Engineer: The binder covers a mostly helical face of a ferritin-like domain-containing protein from a Pseudobdellovibrionaceae bacterium, where hydrophobic patches lie among charged side chains.

The target is: MNNPRDLALKRLIRLLQDAHAGELAAFHAYDGHFKSVRDPKERQEIKKIRDEEWEHRECLARFLGEIGAAPRPAREFKMKCVGLTIGFLCRIGGWLIPMYGAGKLESGNIVEYEIAARLAFTAGRHEWISPLLHMAEVEWDHEIYFRQKFLSHPLGRYLPMWPLPPPRTEIRAKGPQALS

The starting 76-residue minibinder is: FIFFNRNLIEILEFLEDIVIKLLKHAIDDGDDDDAVGKFSFILFLIKYLFFLVKTDDDDDDDDDDDEEYYEDLRNN

Modelled complex:
């Protein structure tokens, strides 16, 4: 029988492990993506986004270490393969498809970091809440950047659209610190 | 970050559909072997990504006593 705190901690560890591997995939995908883009401003922005994903990964590794957990090696390897494959596909996919794919893939990440922050609150790791919500805000910025880029293309309107994220300010306004 | 979810599956399905159509067009137009080979390799990589996604579903831990609760958090 697990109490709510122990269940939240178990789920938080798994979510942090999944995010840690997912950030490795994103790093490699964006490494291929920025090299495939010719515009210098876009190259620099995507390279910055790549580096921000790595910063999230470093923070997630630190959180896991603080509670005696570690990344899952098999998942790390699999996600590295995913990221390298996507990064290669960006090199031959033109401009539009990689911009669209990046935006759509980022669109689910805000919620995952919001869930992580709520799990951290329930698990008693209150010091992790603000960093995790910051990661959600950064993922919000990534999604909006790529959405704006692909919609600027004349053919962008023919691509299947996903819903806009909620306003950026709601990430903190609805976060667990606001509820307590 | 990249997560194994519906967004990734939808992108892969979209790309697969495009590449299959491009491959069929290249074959029907009698394009050289380089174009057919290129699209065939891209399709292989897309199917490789599908394989990686499908094997991730086998990692679920079925000893989770509160599975319904955590799925509700994720779906809200």
């Amino acid at each position: 029988m697990n109490n709510p705190r122990d269940l939240a901690l178990k789920r938080l560890i798994r979510l942090l492990q999944d995010a840690h591997a997912g950030e490795l995939a994103a790093f490699h995908a964006y490494d291929g993506h920025f090299k495939s883009v010719r515009d210098p401003k876009e190259r620099q922005e995507i390279k910055k986004i790549r580096d921000e994903e790595w910063e999230h990964r470093e923070c997630l590794a630190r959180f896991l270490g603080e509670i005696g957990a570690a990344p899952r090696p098999a998942r790390e390897f699999k996600m590295k393969c995913v990221g390298l494959t996507i990064g290669f596909l960006c090199r031959i996919g033109g401009w539009l498809i990689p911009m669209y794919g990046a935006g759509k893939l980022e669109s689910g990440n805000i919620v995952e970091y919001e869930i992580a922050a709520r799990l951290a609150f329930t698990a008693g790791r209150h010091e992790w809440i603000s960093p995790l919500l910051h990661m959600a805000e950064v993922e919000w910025d990534h999604e909006i950047y790529f959405r704006q880029k692909f919609l600027s293309h004349p053919l962008g309107r023919y691509l299947p659209m996903w819903p806009l994220p909620p306003p950026r300010t709601e990430i903190r306004a609805k976060g667990p610190q606001a509820l307590s | 970050f990249i997560f194994f979810n519906r967004n990734l599956i939808e992108i892969l399905e979209f790309l697969e559909d495009i590449v299959i159509k491009l491959l069929k067009h290249a074959i029907d137009d009698g394009d050289d072997d380089d174009a057919v080979g290129k699209f065939s390799f891209i399709l292989f990589l897309i199917k490789y990504l599908f394989f990686l996604v499908k094997t991730d579903d086998d990692d679920d831990d079925d000893d989770d006593d509160d599975e319904e609760y955590y799925e509700d958090l994720r779906n809200n």

Analyst: All structures and all gains or losses in binding here are computed, not measured. Each design makes its swaps in the binder, starting from the best design so far.

Engineer: How do you rate Asn7 to Gln, Glu10 to Asp, Ile11 to Arg and Ile42 to Met together?

Analyst: Very harmful, the prediction says. In the first helix, Asp10 loses the salt bridge to target Lys104, Gln7 trades target Lys104 and Ser107 for Glu112, and Arg11 brings positive charge beside that lysine. Met42 reaches more of the target, but the binder shifts. Disturbing the contacts around Lys104 is a plausible cause.

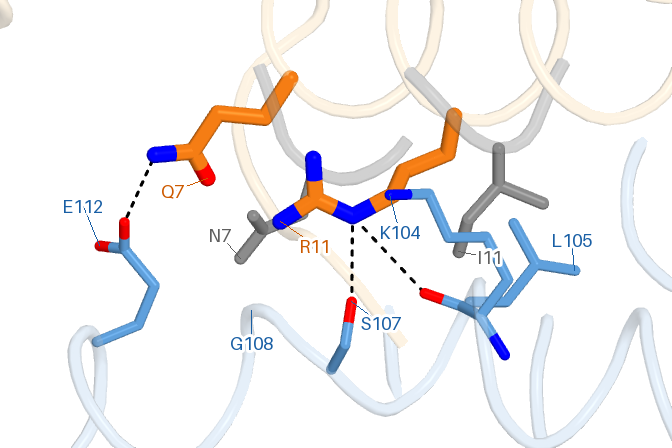
Ile11 to Arg and Asn7 to Gln near target Lys104, Leu105 and Glu112, with old side chains gray, new ones orange and the target blue. Dashes in these pictures mark polar contacts in a single prediction; some don't hold up in repeat predictions, and the text doesn't count them.

Engineer: Which binds more tightly, the starting design or one with Phe1 to Gly and Phe4 to Trp?

Analyst: They are predicted to be about equivalent. Gly1 gives up the terminal ring's extensive packing, while Trp4 settles against target Ala25, Ala26, Ile86 and Leu105, and Ile2 loses its hold on those alanines. Gains may offset losses in the shifted pose.

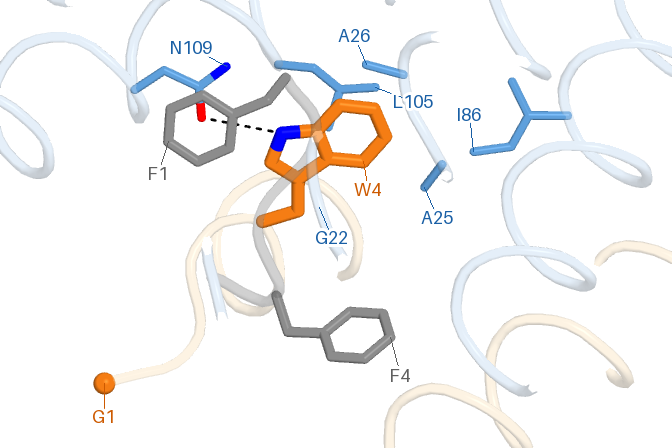
Phe1 to Gly and Phe4 to Trp near target Gly22, Ala25, Ile86 and Leu105.

Engineer: Is Ile2 to Val with Leu15 to Ser worth synthesizing for tighter binding?

Analyst: No, it is predicted to bind worse. The shorter Val2 keeps target Ala25, Ala26 and Met79 but misses Leu105, and Ser15 loses a faint touch on target Ile97. Both remove hydrophobic surface from the first helix, which may explain it.

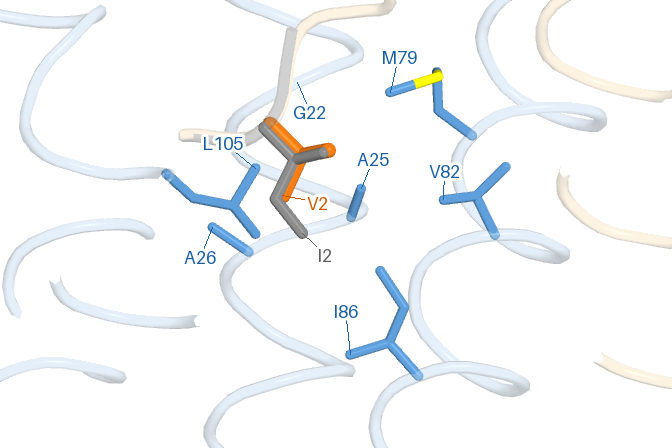
Ile2 to Val near target Ala25, Met79 and Leu105.

Engineer: Does the binder hold on as well with Ile2 to Val, Glu10 to Arg, Leu52 to Phe and Asp56 to Pro?

Analyst: No, far less well in the model. Arg10 turns attraction to target Lys104 into likely repulsion. Pro56 loses the salt bridge to target Arg75 and may strain the second helix. Phe52 adds packing on target Lys78, while the pose shifts and Val2 leaves its hydrophobic site for a backbone bond to target Glu112.

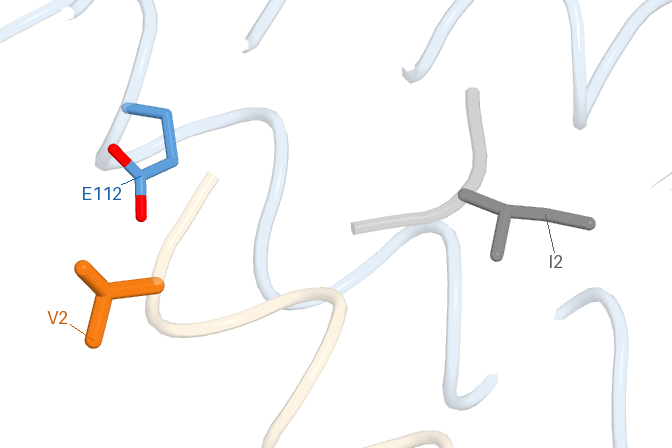
Ile2 to Val beside target Glu112.

Engineer: Could Phe4 to His and Asp66 to Asn boost binding?

Analyst: No, predicted binding stays level. His4 leaves target Lys78, Met79 and Val82 for Gly108 and Glu112, and Asn66 moves from target Leu7 to a hydrogen bond with Arg11. Binder Phe1 picks up target Ala26 and Leu105, perhaps compensating.

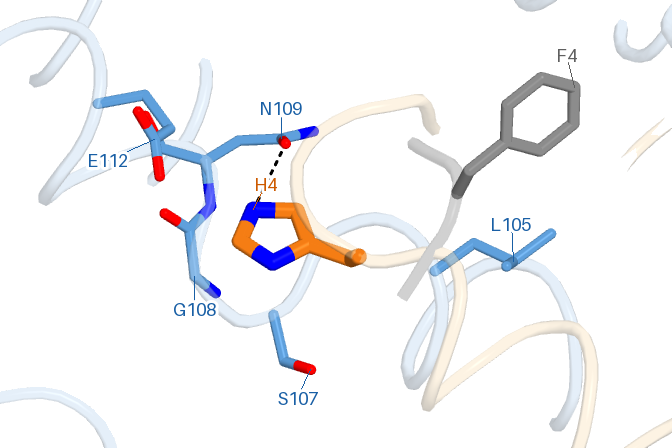
Phe4 to His near target Gly108 and Glu112.

Engineer: Do Tyr48 to Ser and Arg74 to Phe hurt or help?

Analyst: They are expected to hurt. Ser48 loses light contact with target Cys81 and Thr85. In the third helix, Phe74 packs against target Ile115 and Arg118 and avoids the like charge of Arg11, but forfeits a salt bridge to Glu112. Either swap could be responsible.

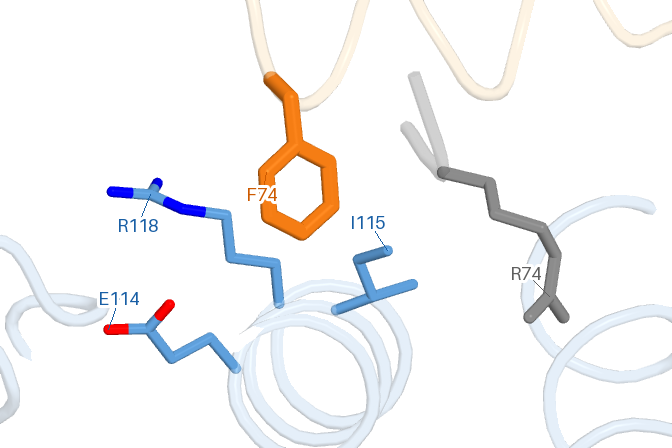
Arg74 to Phe near target Ile115 and Arg118.

Engineer: How would you rate Phe3 to Ser, Leu15 to Gln, Tyr70 to Leu and Arg74 to Lys?

Analyst: Harmful, by prediction. Ser3 hydrogen-bonds to target Glu112 but loses the ring's packing, and Gln15 still only grazes target Ile97. Leu70 loses target Leu7, Ala8, Arg11 and Leu119, and Lys74 finds no steady partner. A loosened third helix may contribute.

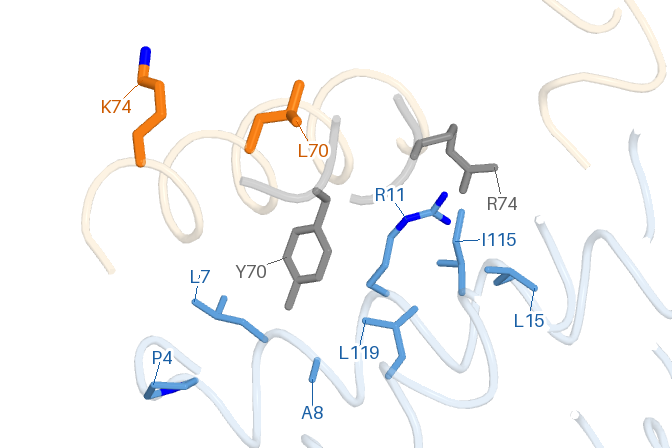
Tyr70 to Leu and Arg74 to Lys near target Leu7, Arg11, Ile115 and Leu119.

Engineer: How does Leu8 to Val, Leu45 to Gln, Tyr48 to Ser and Asp61 to Ser compare with the best design so far?

Analyst: Its predicted binding is far weaker. Val8 still meets target Leu105, and Ser48 and Ser61 shed only marginal contacts. Gln45 keeps target Thr85 but loses Phe88 and Leu89. A polar amide suits that greasy patch poorly, making it my main suspect.

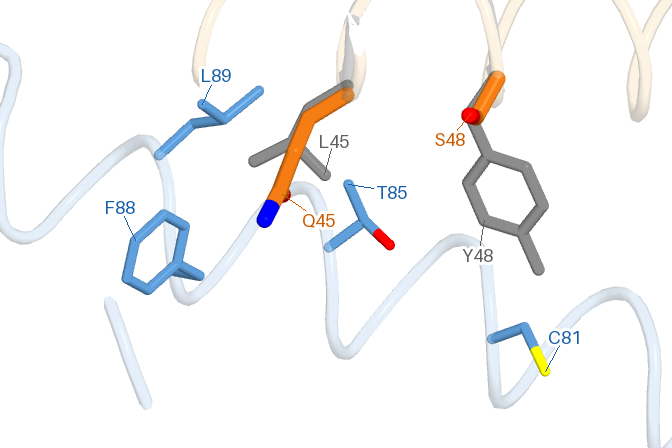
Leu45 to Gln and Tyr48 to Ser near target Cys81, Thr85, Phe88 and Leu89.

Engineer: Is a design with Phe1 to Tyr, Ile2 to Asp, Leu49 to Trp and Tyr70 to Ser worth making?

Analyst: No, it is predicted to bind far worse, and the model cannot place it reliably. Without trustworthy contacts, I can only suggest that Asp2 brings charge to a hydrophobic site, or that Trp49 crowds target Val82, Thr85 and Ile86.

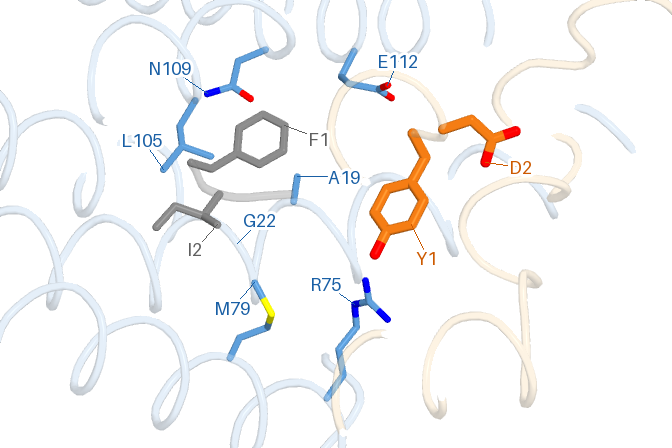
Phe1 to Tyr and Ile2 to Asp, overlaid on the earlier pose, near target Gly22, Met79 and Leu105.

Engineer: Does the grip survive Leu8 to Glu and Ile42 to Pro?

Analyst: No, the predicted grip is much poorer, again with no dependable pose. Leu8 and Ile42 rest against target Leu105 and Ile92, respectively. Glutamate is costly to bury and proline interrupts helical hydrogen bonding, so either could be disruptive.

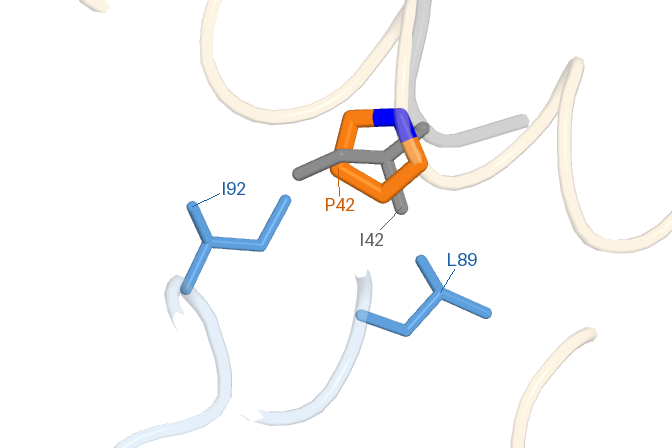
Ile42 to Pro near target Leu89 and Ile92.

Engineer: Could Asp66 to Phe and Tyr70 to Trp strengthen binding?

Analyst: No, computed binding is about unchanged. Phe66 moves from target Leu7 to Arg11, while Trp70 keeps only target Leu119 among the tyrosine's partners. The tyrosine's hydrogen bonding to the target backbone seems replaceable.

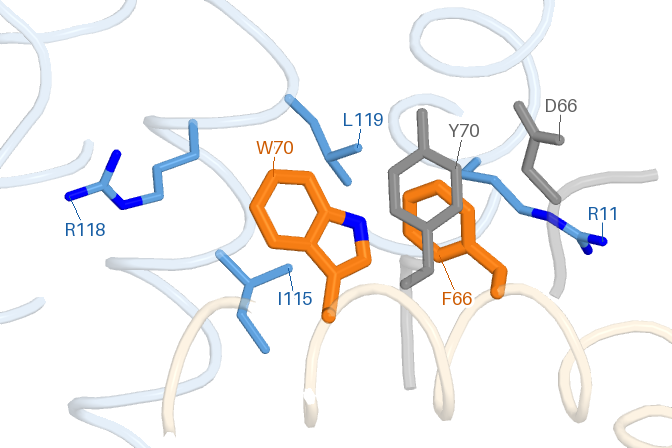
Tyr70 to Trp and Asp66 to Phe near target Arg11 and Leu119.

Engineer: Do Ile2 to Tyr and Tyr69 to Phe help or hurt?

Analyst: They help, by prediction, and this becomes the best design so far. Tyr69 has no steady partner, whereas Phe69 packs on target Arg11 and Leu119. The pose shifts: Tyr2 leaves the hydrophobic site, its backbone and that of binder Phe3 bond to target Glu112, and Phe3 gains target Gly108 and Val111. Similar contacts arise in the design containing Val2 and Arg10, so they alone guarantee nothing.

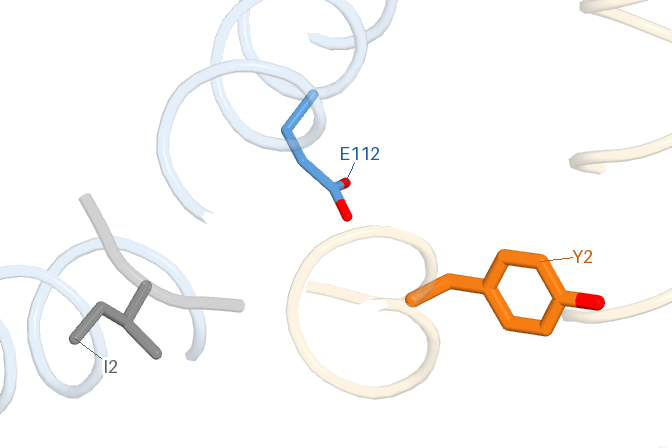
Ile2 to Tyr beside target Glu112.

Engineer: With those swaps carried forward, how do you rate Phe14 to Met, Asp34 to Ala, Lys38 to Tyr and Tyr48 to Phe?

Analyst: Most likely neutral in the model. Met14 keeps target Leu159 and Pro160 and adds Tyr100, while Tyr38 packs on target Ile92 and bonds to its backbone. Ala34 has no steady partner and Phe48 remains peripheral. The added contacts bring no evident benefit.

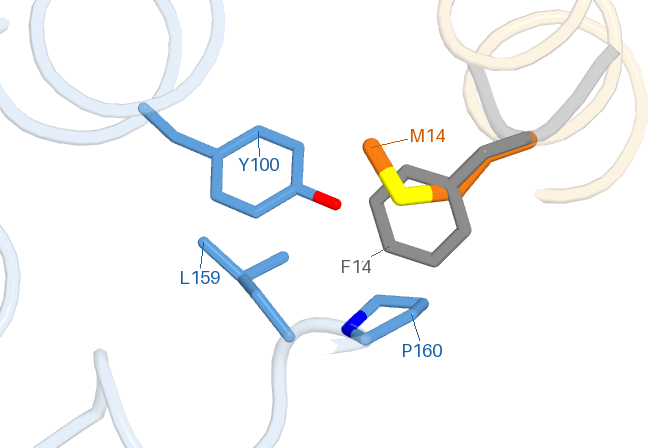
Phe14 to Met near target Tyr100, Leu159 and Pro160.

Engineer: Which binds more tightly, the best design so far or one with Leu49 to Phe and Asp57 to Arg?

Analyst: The best design so far, by a wide predicted margin. Phe49 adds target Leu89, but binder Phe41, Ile42 and Leu45 lose target Phe88, Ile92 and Thr85, respectively. The ring may wedge the second helix away. Arg57 also loses a salt bridge to target Lys78.

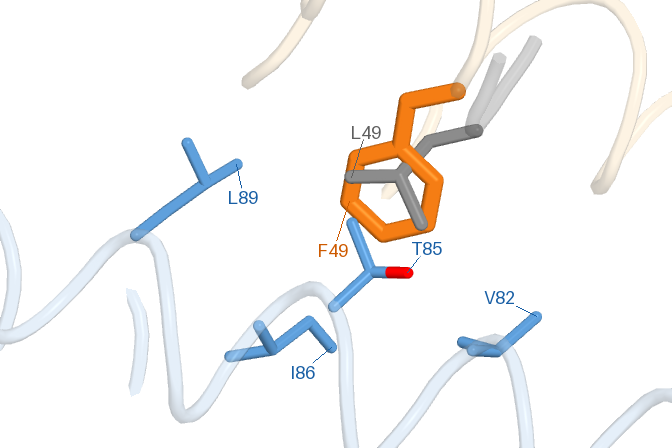
Leu49 to Phe near target Val82, Thr85, Ile86 and Leu89.

Engineer: Are Phe1 to Trp, Asp59 to Phe, Asp65 to Ser and Phe69 to Tyr worth synthesizing together?

Analyst: Probably not, as predicted binding looks unchanged. Trp1 keeps most of the old ring's partners, Phe59 loses a salt bridge to target Arg72, and Ser65 stays out of contact. Tyr69 trades target Leu119 for a hydrogen bond to Arg11, so phenylalanine there seems nonessential.

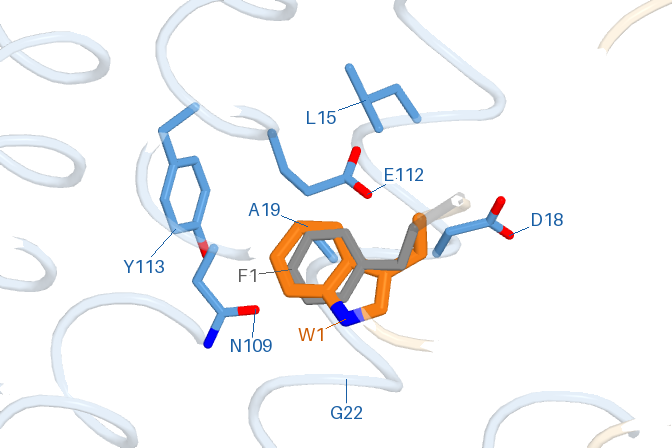
Phe1 to Trp near target Asp18, Asn109, Glu112 and Tyr113.

Engineer: Does the binder hold as well with Asp66 to Tyr and Leu73 to Val?

Analyst: Yes, about as well in the model. Tyr66 replaces salt bridges to target Arg11 and Arg14 with packing on Arg14, and Val73 keeps target Ile115 but loses Leu119. New contacts from binder Phe69 and Tyr70 may make up the difference.

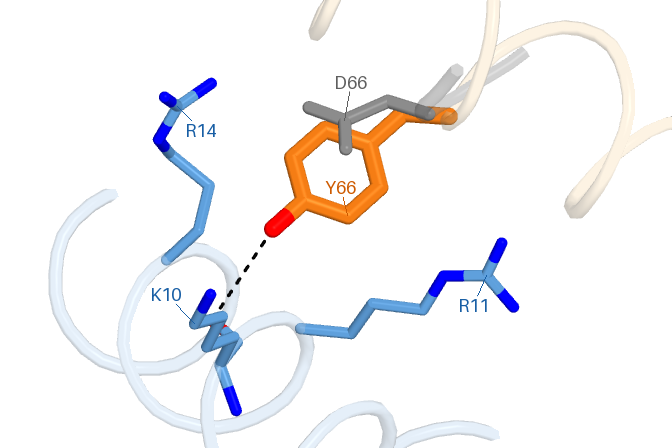
Asp66 to Tyr near target Arg11 and Arg14.

Engineer: Could Phe1 to Gly, Phe4 to Trp, Val53 to Leu and Leu73 to Ala boost binding?

Analyst: Yes, predicted binding improves, making this the best design so far. Gly1 trades ring packing for a backbone bond to target Glu112. Trp4 keeps target Leu105 and adds Ala25, Met79 and Val82, plausibly filling space that Ile2 once occupied. Leu53 brushes target Val82, and Ala73 loses target Leu119 but gains a backbone bond to Arg118. The Gly1 and Trp4 pair looks neutral in the starting design, so the context or the other swaps probably matter.

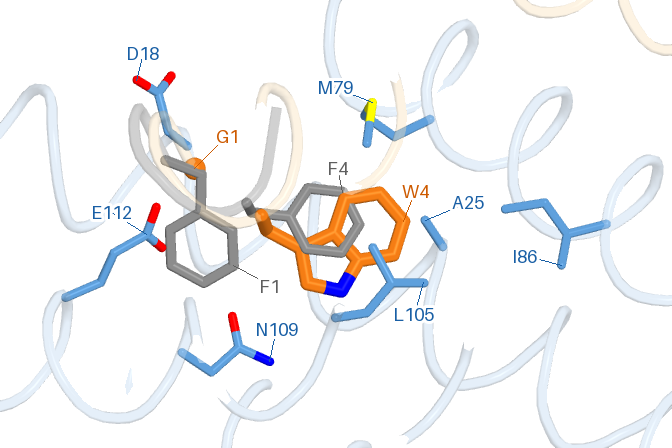
Phe4 to Trp and Phe1 to Gly near target Ala25, Met79, Leu105 and Glu112.

Engineer: Building on that, do Trp4 to Asn, Tyr48 to His, Leu49 to Val and Tyr70 to Trp hurt or help?

Analyst: They are predicted to hurt greatly. Asn4 abandons the hydrophobic site, Val49 no longer reaches target Ile86, and His48 stays marginal. Trp70 gains packing around target Arg11 and Leu119, but the pose shifts and binder Phe3 loses target Gly108 and Val111. Lost hydrophobic packing is the likeliest explanation.

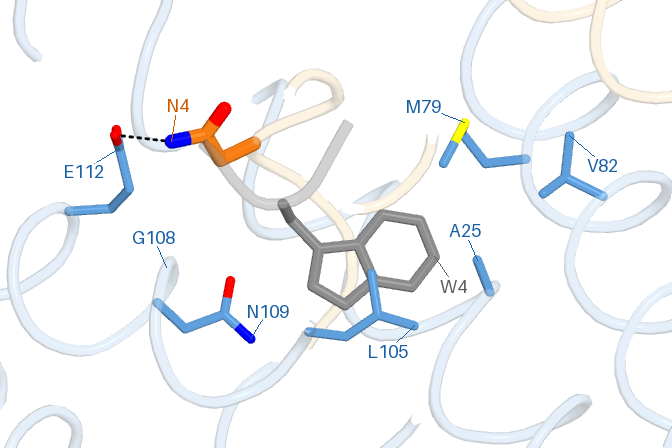
Trp4 to Asn near target Ala25, Met79, Val82 and Leu105.

Engineer: Which design is best overall?

Analyst: The one carrying Phe1 to Gly, Ile2 to Tyr, Phe4 to Trp, Val53 to Leu, Tyr69 to Phe and Leu73 to Ala. It is predicted to bind far better than the start, with a confidently modelled interface.

Its sequence is: GYFWNRNLIEILEFLEDIVIKLLKHAIDDGDDDDAVGKFSFILFLIKYLFFLLKTDDDDDDDDDDDEEFYEDARNN

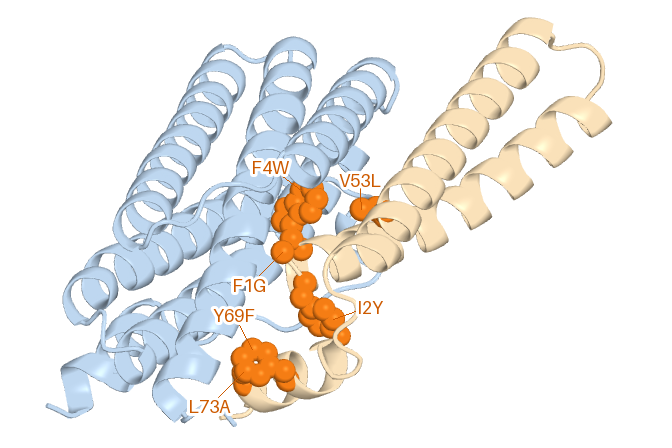
The final complex, with the target pale blue, the binder pale orange and side chains that differ from the start as orange spheres.

Engineer: So what does this target want from a binder?

Analyst: The predictions favor two helices presenting hydrophobic side chains, though grouped swaps make individual credit uncertain. On the first, binder Trp4, Leu8 and Ile11 gather around target Leu105, while Asn7 and Glu10 give target Lys104 a hydrogen bond and an opposite charge. The binder's N-terminal backbone bonds to target Glu112, with Phe3 packed alongside. On the second helix, Phe41, Ile42, Leu45, Leu49 and Leu52 cover the target's strip from Cys81 to Ile92. Leucine looks the right size at 49, since larger and smaller replacements appear only in much poorer designs.

Farther along, binder aspartates meet the target's arginines and Phe69 rests against target Ile115 and Leu119, but positions 66 and 69 tolerate alternatives, as do 1 and 14. The predictions argue against positive charge beside target Lys104, polar side chains at binder positions 8, 11 and 45, proline in the second helix, and extra bulk that dislodges neighboring contacts.